# Side-chain swaps in a nanobody against a bacterial S4 domain protein

The surface this nanobody covers is made mostly of loops, with a few helical residues alongside, and it mixes exposed aromatic rings with charged and polar groups. It belongs to a bacterial RNA-binding S4 domain-containing protein. Nothing here has been measured: every structure and every change in binding is a model's prediction.

Target sequence: MKNKTRLDKLVVDLGIARSLERARALIMEGRIFVRGQRVDKAGSMVSPDEEILVKGADIPYVSRGGVKLEKAMEEFKIRAEGKTAIDVGASTGGFTDCLLKRGAERVYAVDVGYGQLDWSLRNDSRVINLEEKNIRYLKKEDIPKEADLAVIDVSFISLTKVIPKVMELLKSSGVIIALIKPQFEVGKGEVGKGGIVKNSEKHRAVLLKIVEFSEKHNLSVKGITKSPIRGQKGNKEFFLYLSKSKHGLDPEVIFETIDKLILNN

Starting nanobody: QLQLVETGGGLVKPGGSLRLSCVVSGFTISGYQMAWVRQAPGKELEWVSSISPGGDKTYYEDSVKGRFTISTDNAKNTLYLQMSSLKPEDTAVYYCARMPRGDYAGDYWGQGTQVTVSS

Modelled complex:
């Protein structure tokens, strides 16, 4: 039995459009291509794994990552204006773009890859491109001014391996916004069909693990929220707001927040 | 359809060597950053090594530097991990992975191959 879904729903789930109504409009306008072919029927059934091309930008950032971060910053009431930030796992630069559009003074875009950062960002004097750099081995000379804020979106590595180095690069008042991807926090054999973690108890366990780790490393949890956009394979993702300051949420509030996020899935 | 199939694992004595292979179909490995990741029983997923698109730059976790070598054979669309001077702490399931690239080239990883280093 094939695992297929409606194109209009997939377009929303992938963050290409913010609503089914907008998704349908994009499809009807001929702006959506599936495997290189224009598809103009919103109800077309497609595999969730299909690569979708969007003709013309319908999001305000170079990638959908920017939309994810925008929502998290709004929810956590975090300001970027005048700040120096580190974008860990920059890729095309969606997070970097979001930070700049929200007034960041400087962004260090760190990625192990090469050539992925969007050309507009590569040419922006506020962006320091640290391609081919593994955050875990980054030196203070690479980021000579301690950062106010770090935003983390990494793959194939636990946040527990990344956060300690990021803390070293932050001011004593610095904060972290980290994208929790459950598939990279559980065992490979614990992910479901297609690389998806669907079990709510596994999501809860992952969130609690990262919270416990953060607190043991003297980071205060200031917020947890669901990402508005699922990962590439439909995995649910969560944002975690951490601070080096001592003012965090009470443990009971943290647990209640996690339970609400899990129940509302 | 995308597939990454790891082979070459097995039981080996400390100090021994193994060569892991990952045969890839559904995409061309030279267009992506490829990686080896591993997971020991009861432990978190750990990045081991990665190789840049085109194969000209390689990166290693500190604990494997000098002992492991990542490489590609683009004609065979195959990723390799040559492991030498193996230690008991290298015991894990090893996964071949494609790192994400932009909005539309998502992460993919294989079923894994078991490596056991034991006397």
């Amino acid at each position: 039995m094939k695992n297929k879904t409606r194109l209009d729903k997939l377009v929303v789930d992938l963050g290409i459009a913010r609503s089914l109504e907008r998704a349908r409009a994009l499809i009807m306008e001929g702006r959506i291509f599936v495997r290189g072919q224009r598809v103009d029927k919103a109800g077309s059934m497609v595999s969730p794994d299909e690569e979708i091309l969007v003709k013309g930008a319908d999001i305000p950032y170079v990638s959908r990552g920017g939309v994810k971060l925008e929502k998290a910053m709004e929810e956590f009431k975090i300001r970027a204006e005048g700040k120096t930030a580190i974008d860990v796992g920059a890729s095309t630069g969606g997070f970097t773009d979001c930070l700049l559009k929200r007034g960041a003074e400087r962004v260090y875009a760190v990625d192990v890859g090469y050539g992925q950062l969007d050309w507009s960002l590569r040419n922006d004097s506020r962006v320091i491109n640290l391609e081919e750099k593994n955050i875990r081995y980054l030196k203070k000379e690479d980021i000579p001014k301690e950062a106010d804020l770090a935003v983390i979106d990494v793959s194939f590595i636990s946040l527990t391996k990344v956060i300690p180095k990021v803390m070293e690069l932050l001011k004593s008042s610095g904060v972290i916004i980290a994208l929790i991807k459950p598939q990279f926090e559980v065992g490979k054999g614990e992910v479901g069909k297609g690389g998806i973690v669907k079990n709510s108890e596994k999501h809860r366990a992952v969130l609690l693990k990262i919270v416990e780790f953060s607190e043991k490393h003297n980071l205060s949890v200031k917020g947890i929220t669901k990402s508005p956009i699922r990962g590439q394979k439909g995995n649910k993702e969560f944002f975690l707001y951490l601070s080096k300051s001592k003012h965090g949420l009470d443990p009971e509030v943290i647990f209640e927040t996690i339970d609400k996020l899990i129940l509302n899935n | 359809q995308l597939q990454l199939v790891e082979t070459g694992g097995g039981l080996v004595k400390p100090g021994g060597s193994l060569r892991l292979s990952c045969v890839v179909s559904g995409f061309t490995i030279s267009g992506y950053q490829m990686a080896w990741v591993r997971q020991a029983p009861g432990k978190e997923l750990e990045w081991v090594s990665s190789i840049s698109p085109g194969g000209d730059k390689t990166y290693y976790e500190d604990s494997v530097k000098g002992r492991f070598t990542i490489s590609t054979d683009n004609a065979k669309n195959t990723l390799y991990l040559q492991m030498s001077s193996l230690k008991p702490e290298d015991t894990a399931v090893y996964y071949c992975a494609r790192m994400p690239r932009g909005d539309y080239a998502g992460d993919y990883w294989g079923q894994g191959t078991q490596v056991t280093v034991s006397s």

Residues are numbered sequentially along each chain, without an antibody numbering scheme. At the start, the binder's framework and CDR3 loop surround target Phe156 and Phe184. CDR3 also extends to target Arg64, Gln232 and Lys233, while CDR2 meets target Glu132. Each design makes one swap in the parent sequence, meaning the best sequence found up to that point.

## Design 1: p.Gln33Glu

The swap p.Gln33Glu in CDR1 is predicted to leave binding about as it is. Binder Gln33 rests against target Val112 and hydrogen-bonds to the backbone of Gly113, whereas glutamate only grazes both. A carboxylate cannot donate a hydrogen bond as an amide can, but this bond appears to be worth little. The parent sequence keeps Gln33.

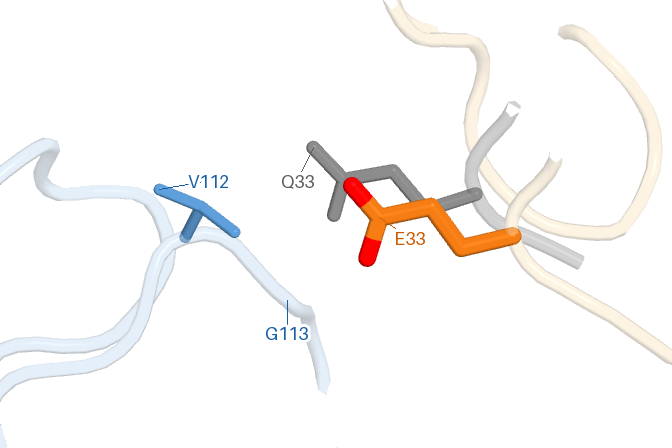
The p.Gln33Glu swap beside target Val112 and Gly113, with the old side chain gray, the new one orange and target residues blue. These views use one predicted model apiece and draw its polar contacts as dashes; the text goes by what most predictions agree on, which may be fewer bonds.

## Design 2: p.Gly102Ala

Following p.Gly102Ala, the nanobody is expected to bind far less tightly. Gly102, in CDR3, lies just within reach of target Ser91, Thr92, Gln116 and Gln232. The alanine variant cannot be placed reliably on the target, so its contacts are unknown. Glycine fits tight spaces and allows unusual backbone angles, and the loop may need either property.

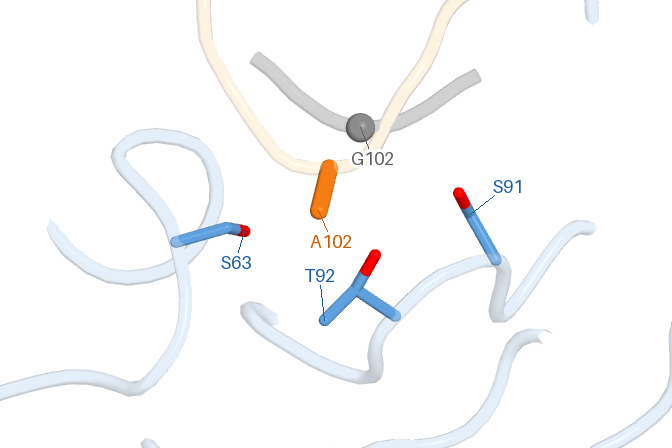
The p.Gly102Ala swap with target Ser63, Ser91 and Thr92.

## Design 3: p.Tyr104Asn

Relative to the parent sequence, p.Tyr104Asn is predicted to bind about the same. The CDR3 tyrosine lies against target Ile52 and Val54, and the smaller asparagine meets Leu53 instead. Elsewhere, binder Glu44 gains a salt bridge to target Lys209 but also approaches the like charge of Glu185. The ring seems dispensable, though with no gain the swap is left behind.

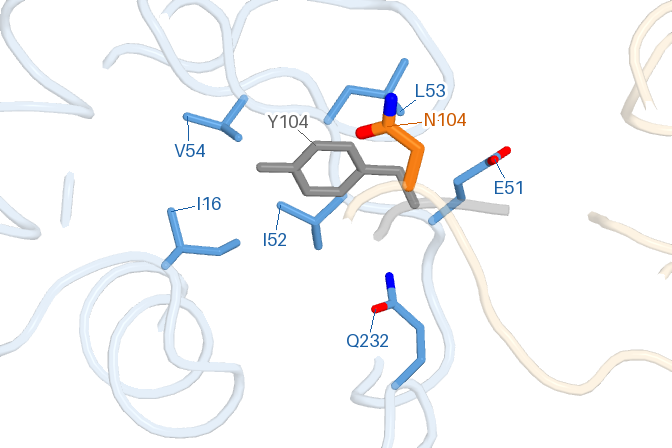
The p.Tyr104Asn swap with target Ile52, Leu53 and Val54.

## Design 4: p.Asp103Leu

With p.Asp103Leu, computed binding comes out far weaker than for the parent sequence. Asp103 in CDR3 sits against target Ser63 and Arg64, forming a salt bridge with the arginine and a hydrogen bond to its backbone. Its own backbone bonds to target Arg64 and Gln232. Leucine branches similarly but has no charge or polar atoms in its side chain, and the variant yields no trustworthy complex. This suggests that the aspartate anchors the loop.

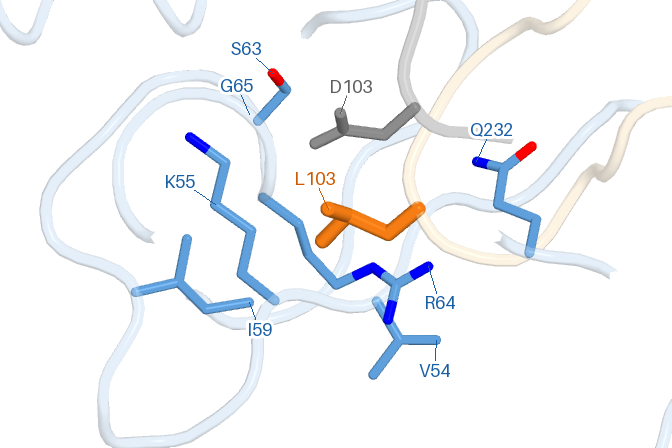
The p.Asp103Leu swap with target Ser63, Arg64 and Gln232.

## Design 5: p.Tyr104Asp

Under p.Tyr104Asp, predicted affinity holds steady. The binder trades the tyrosine's nonpolar contact with target Ile52 and Val54 for a salt bridge to Arg64. Charged groups must shed water to pair up, which may be why the new bridge brings no net benefit. Tyr104 stays.

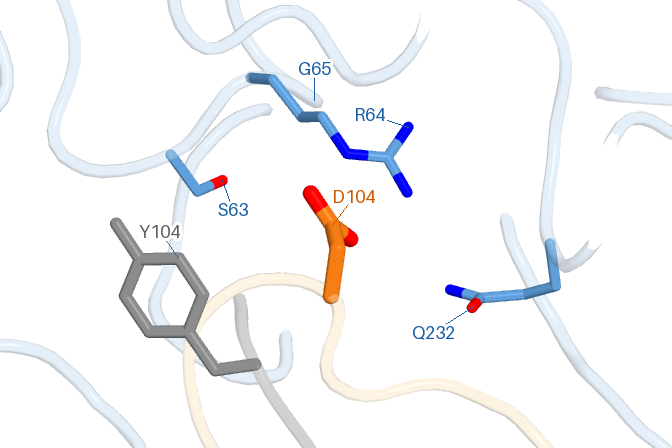
The p.Tyr104Asp swap near target Ser63, Arg64 and Gln232, with the old binder laid onto the new pose.

## Design 6: p.Met99Leu

The swap p.Met99Leu in CDR3 leaves modelled binding essentially unchanged. Methionine and leucine both lean on target Phe156, and binder Tyr59 picks up a hydrogen bond to the backbone of target Glu132. Either medium-sized hydrophobic side chain seems to cover the ring adequately, and the parent sequence retains Met99.

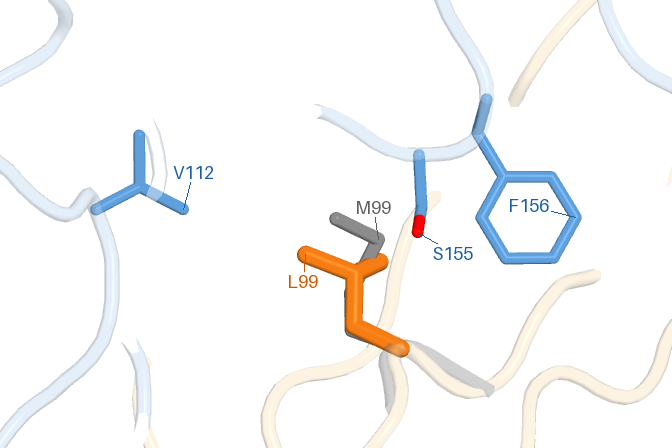
The p.Met99Leu swap with target Val112, Ser155 and Phe156.

## Design 7: p.Gly102His

Following p.Gly102His, the nanobody is predicted to bind less tightly. In place of glycine's light contacts, histidine only brushes target Ser63. Binder Asp103 loses its salt bridge to target Arg64, and binder Gln39 lets go of target Gly187 and Lys188, although binder Gln33 gains a hydrogen bond to target Gln116. A side chain here apparently disturbs other contacts while adding little of its own.

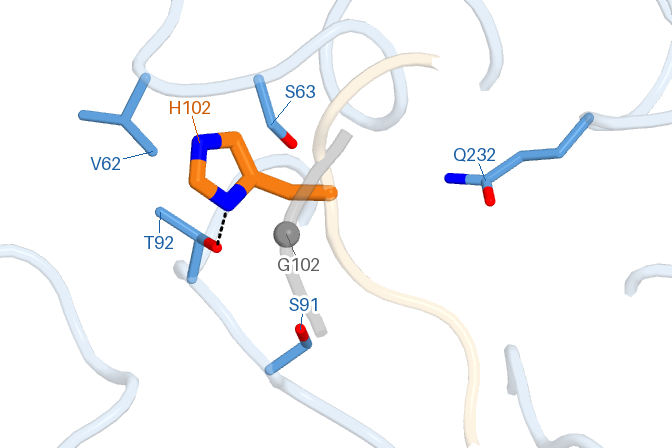
The p.Gly102His swap with target Ser63, Ser91, Thr92 and Gln232.

## Design 8: p.Asp103Ser

Relative to the parent sequence, p.Asp103Ser is expected to bind far worse. As with leucine, no dependable bound structure emerges. Serine is small and can form hydrogen bonds, but it cannot replace the salt bridge to target Arg64. Polarity alone therefore seems insufficient at this position.

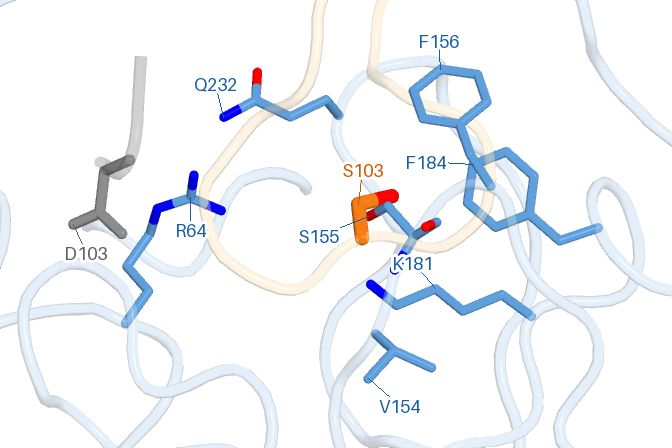
The p.Asp103Ser swap with target Arg64, Phe156 and Gln232, the variant laid onto the earlier design's pose.

## Design 9: p.Asp107His

With p.Asp107His, predicted binding comes out about equal to that of the parent sequence. Asp107 in CDR3 lies against target Phe156 and Phe184. Histidine keeps both contacts and adds side-chain and backbone hydrogen bonds to target Gln232, while binder Gln39 loses touch with target Gly187. Extra hydrogen bonds do not guarantee a gain, and this swap is set aside.

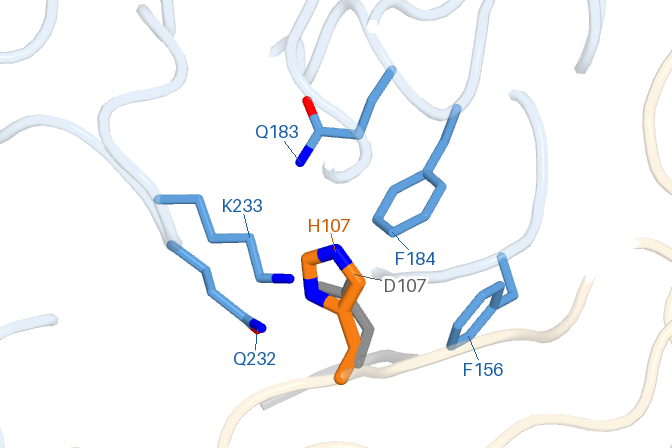
The p.Asp107His swap with target Phe156, Phe184 and Gln232.

## Design 10: p.Asp107Glu

Under p.Asp107Glu, predicted affinity goes up. Glutamate keeps aspartate's charge and its contact with target Phe156 and Phe184. Being one methylene longer, it also reaches target Lys233 and hydrogen-bonds to Gln183. Binder Trp109 gains contact with target Phe184, while binder Gln39 again leaves Gly187. The added reach plausibly gives the carboxylate better partners, and Glu107 enters the parent sequence.

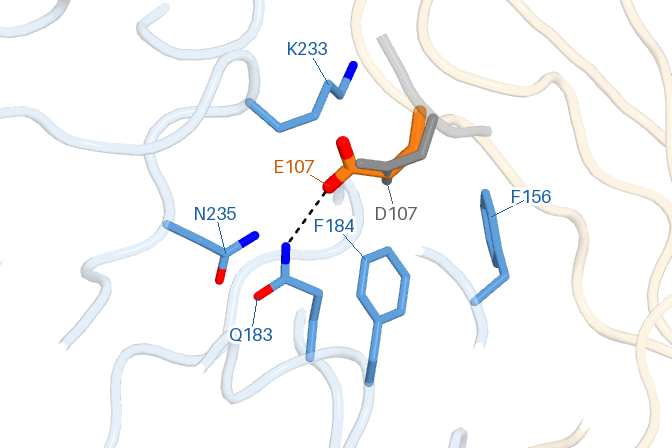
The p.Asp107Glu swap with target Phe156, Gln183, Phe184 and Lys233.

## Design 11: p.Gly102Tyr

The swap p.Gly102Tyr weakens predicted binding. Glycine skims target Ser91 and Thr92, and tyrosine, for all its bulk, only skims Thr92. Binder Trp109 shifts from target Phe184 and Lys188 toward Val191. Alanine, histidine and tyrosine all fare poorly, the smallest of them worst, so the trouble seems to lie in having a side chain at all.

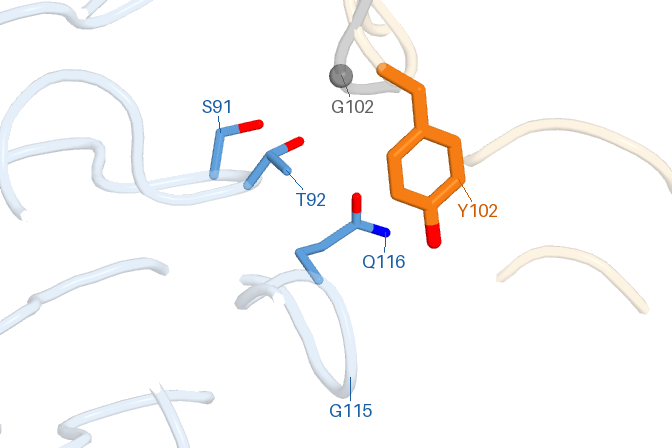
The p.Gly102Tyr swap with target Ser91, Thr92, Gly115 and Gln116.

## Design 12: p.Asp103Thr

Following p.Asp103Thr, the nanobody is expected to bind less tightly. The salt bridge and hydrogen bond to target Arg64 disappear, as does the backbone bond to Gln232. Threonine makes only faint contact with target Val62, Ser63, Thr92 and Gln232. New hydrogen bonds from binder Glu44 to target Thr160 and from binder Asp62 to target Tyr137 do not compensate. This again points to a need for the carboxylate.

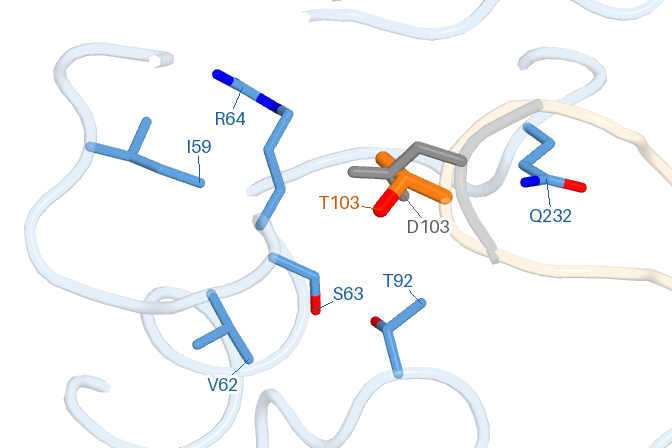
The p.Asp103Thr swap with target Ser63, Arg64, Thr92 and Gln232.

## Design 13: p.Tyr104Ile

Relative to the parent sequence, p.Tyr104Ile is predicted to bind much the same. Tyrosine now rests on target Leu53, whereas isoleucine finds target Phe33 and Lys55. Binder Trp109 loses contact with target Phe184. Position 104 changes partners from one model to the next, which suggests that it has no fixed pocket. The swap is not kept.

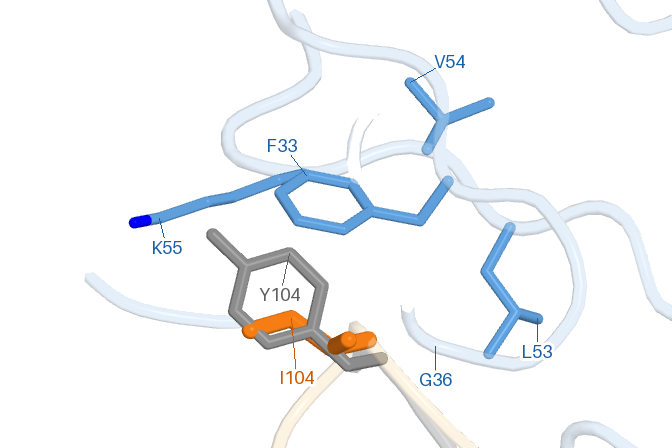
The p.Tyr104Ile swap with target Phe33, Leu53 and Lys55.

## Design 14: p.Gly106Ala

With p.Gly106Ala, computed binding comes out stronger than for the parent sequence. This CDR3 glycine has only glancing contact with target Glu51, Gln232 and Lys233, while alanine settles against Lys233. Binder Pro100 gains contact with target Phe156, binder Tyr104 meets target Thr92, and the backbone of binder Asp62 bonds to target Tyr137. Binder Trp109 parts from target Phe184.

The methyl group may fill a small gap and stiffen the loop in a useful shape. The same swap is costly at position 102, so each glycine has to be judged in its own surroundings. Ala106 joins Glu107 in the parent sequence.

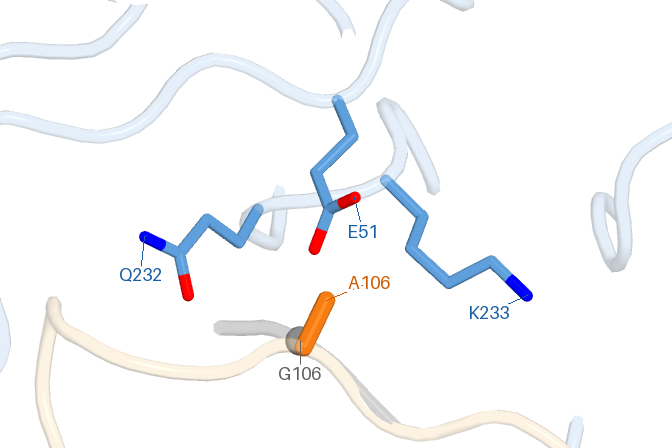
The p.Gly106Ala swap with target Glu51, Gln232 and Lys233.

## Design 15: p.Glu107Phe

Under p.Glu107Phe, predicted affinity drops sharply. Phenylalanine still touches target Phe156 and Phe184, and its backbone bonds to Gln232 and Lys233. However, it gives up glutamate's hydrogen bond to target Gln183 and its close fit against Lys233, and binder Asp103 loses its backbone bond to target Gln232. Since aspartate, histidine and glutamate are all accommodated, the site seems to need a polar group despite its aromatic neighbours.

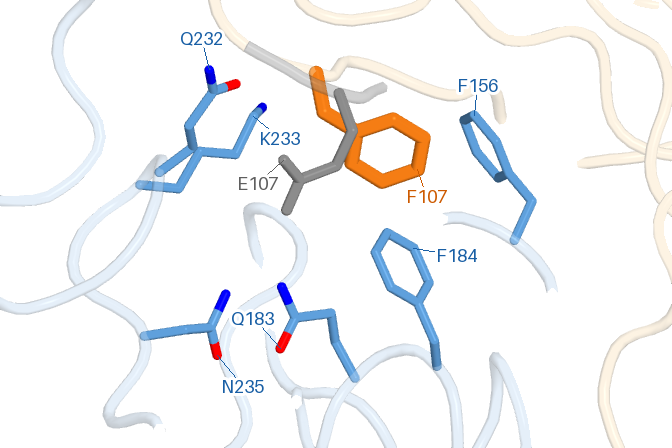
The p.Glu107Phe swap with target Phe156, Gln183, Phe184 and Lys233.

## Design 16: p.Tyr104Thr

The swap p.Tyr104Thr makes little difference to modelled binding. Tyrosine's contact with target Thr92 gives way to marginal ones with Glu51, Leu53 and Gln232, and binder Asp62 loses its backbone bond to target Tyr137. Even a largely disengaged side chain appears to serve here. The parent sequence is unchanged.

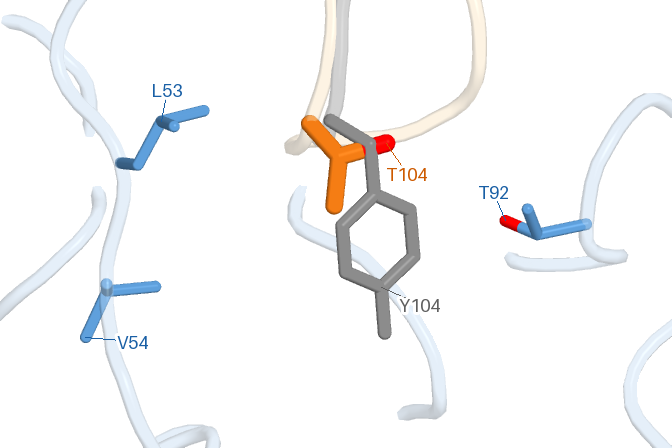
The p.Tyr104Thr swap with target Leu53, Val54 and Thr92.

## Design 17: p.Tyr59Ile

Following p.Tyr59Ile, the nanobody is predicted to bind more tightly. The CDR2 tyrosine touches and hydrogen-bonds to target Glu132. Isoleucine loses that bond but nestles against target Val112, Glu132 and Lys133. In the framework, binder Trp47 gains contact with target Val112 and a backbone-to-backbone hydrogen bond with Phe156, and binder Glu61 closes onto target Tyr137.

Meanwhile, binder Lys57 loses its salt bridge to target Glu132, and binder Asp62 its backbone bond to target Tyr137. The compact hydrophobic side chain may let the framework sit closer, outweighing these losses. Ile59 is carried forward.

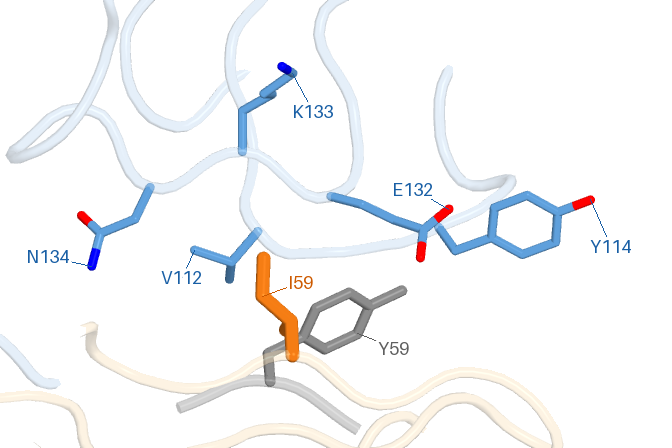
The p.Tyr59Ile swap with target Val112, Glu132 and Lys133.

## The resulting nanobody: p.Tyr59Ile + p.Gly106Ala + p.Asp107Glu

Design 17 is the best overall. It is predicted to bind far better than the starting nanobody, and its interface is modelled with confidence.

Final sequence: QLQLVETGGGLVKPGGSLRLSCVVSGFTISGYQMAWVRQAPGKELEWVSSISPGGDKTIYEDSVKGRFTISTDNAKNTLYLQMSSLKPEDTAVYYCARMPRGDYAAEYWGQGTQVTVSS

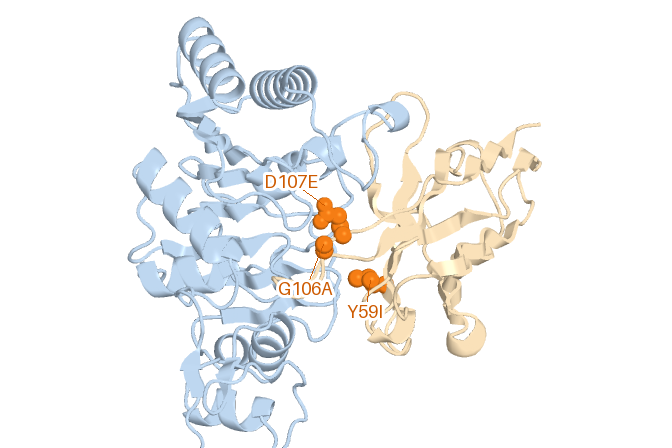
The whole final complex, with the target pale blue, the binder pale orange and the side chains from p.Tyr59Ile + p.Gly106Ala + p.Asp107Glu as orange spheres.

## What this target wants from a binder

The predictions favor a hydrophobic cover over target Phe156, bordered by well-placed acidic groups. Binder Val37, Leu45, Ala97, Met99, Pro100 and Trp109 supply the cover, although only Met99 is varied here, and leucine does about as well. Binder Asp103 pairs with target Arg64, and binder Glu107 reaches target Gln183 and Lys233.

They also favor glycine at binder position 102, alanine at 106 against target Lys233, and isoleucine at 59 beside target Val112. Binder position 104 accepts varied chemistry without a gain, and position 33 tolerates glutamate.

The swaps to avoid are those that add a side chain at 102, remove the carboxylate at 103 or put a nonpolar ring at 107. Every such swap tried lowers predicted binding.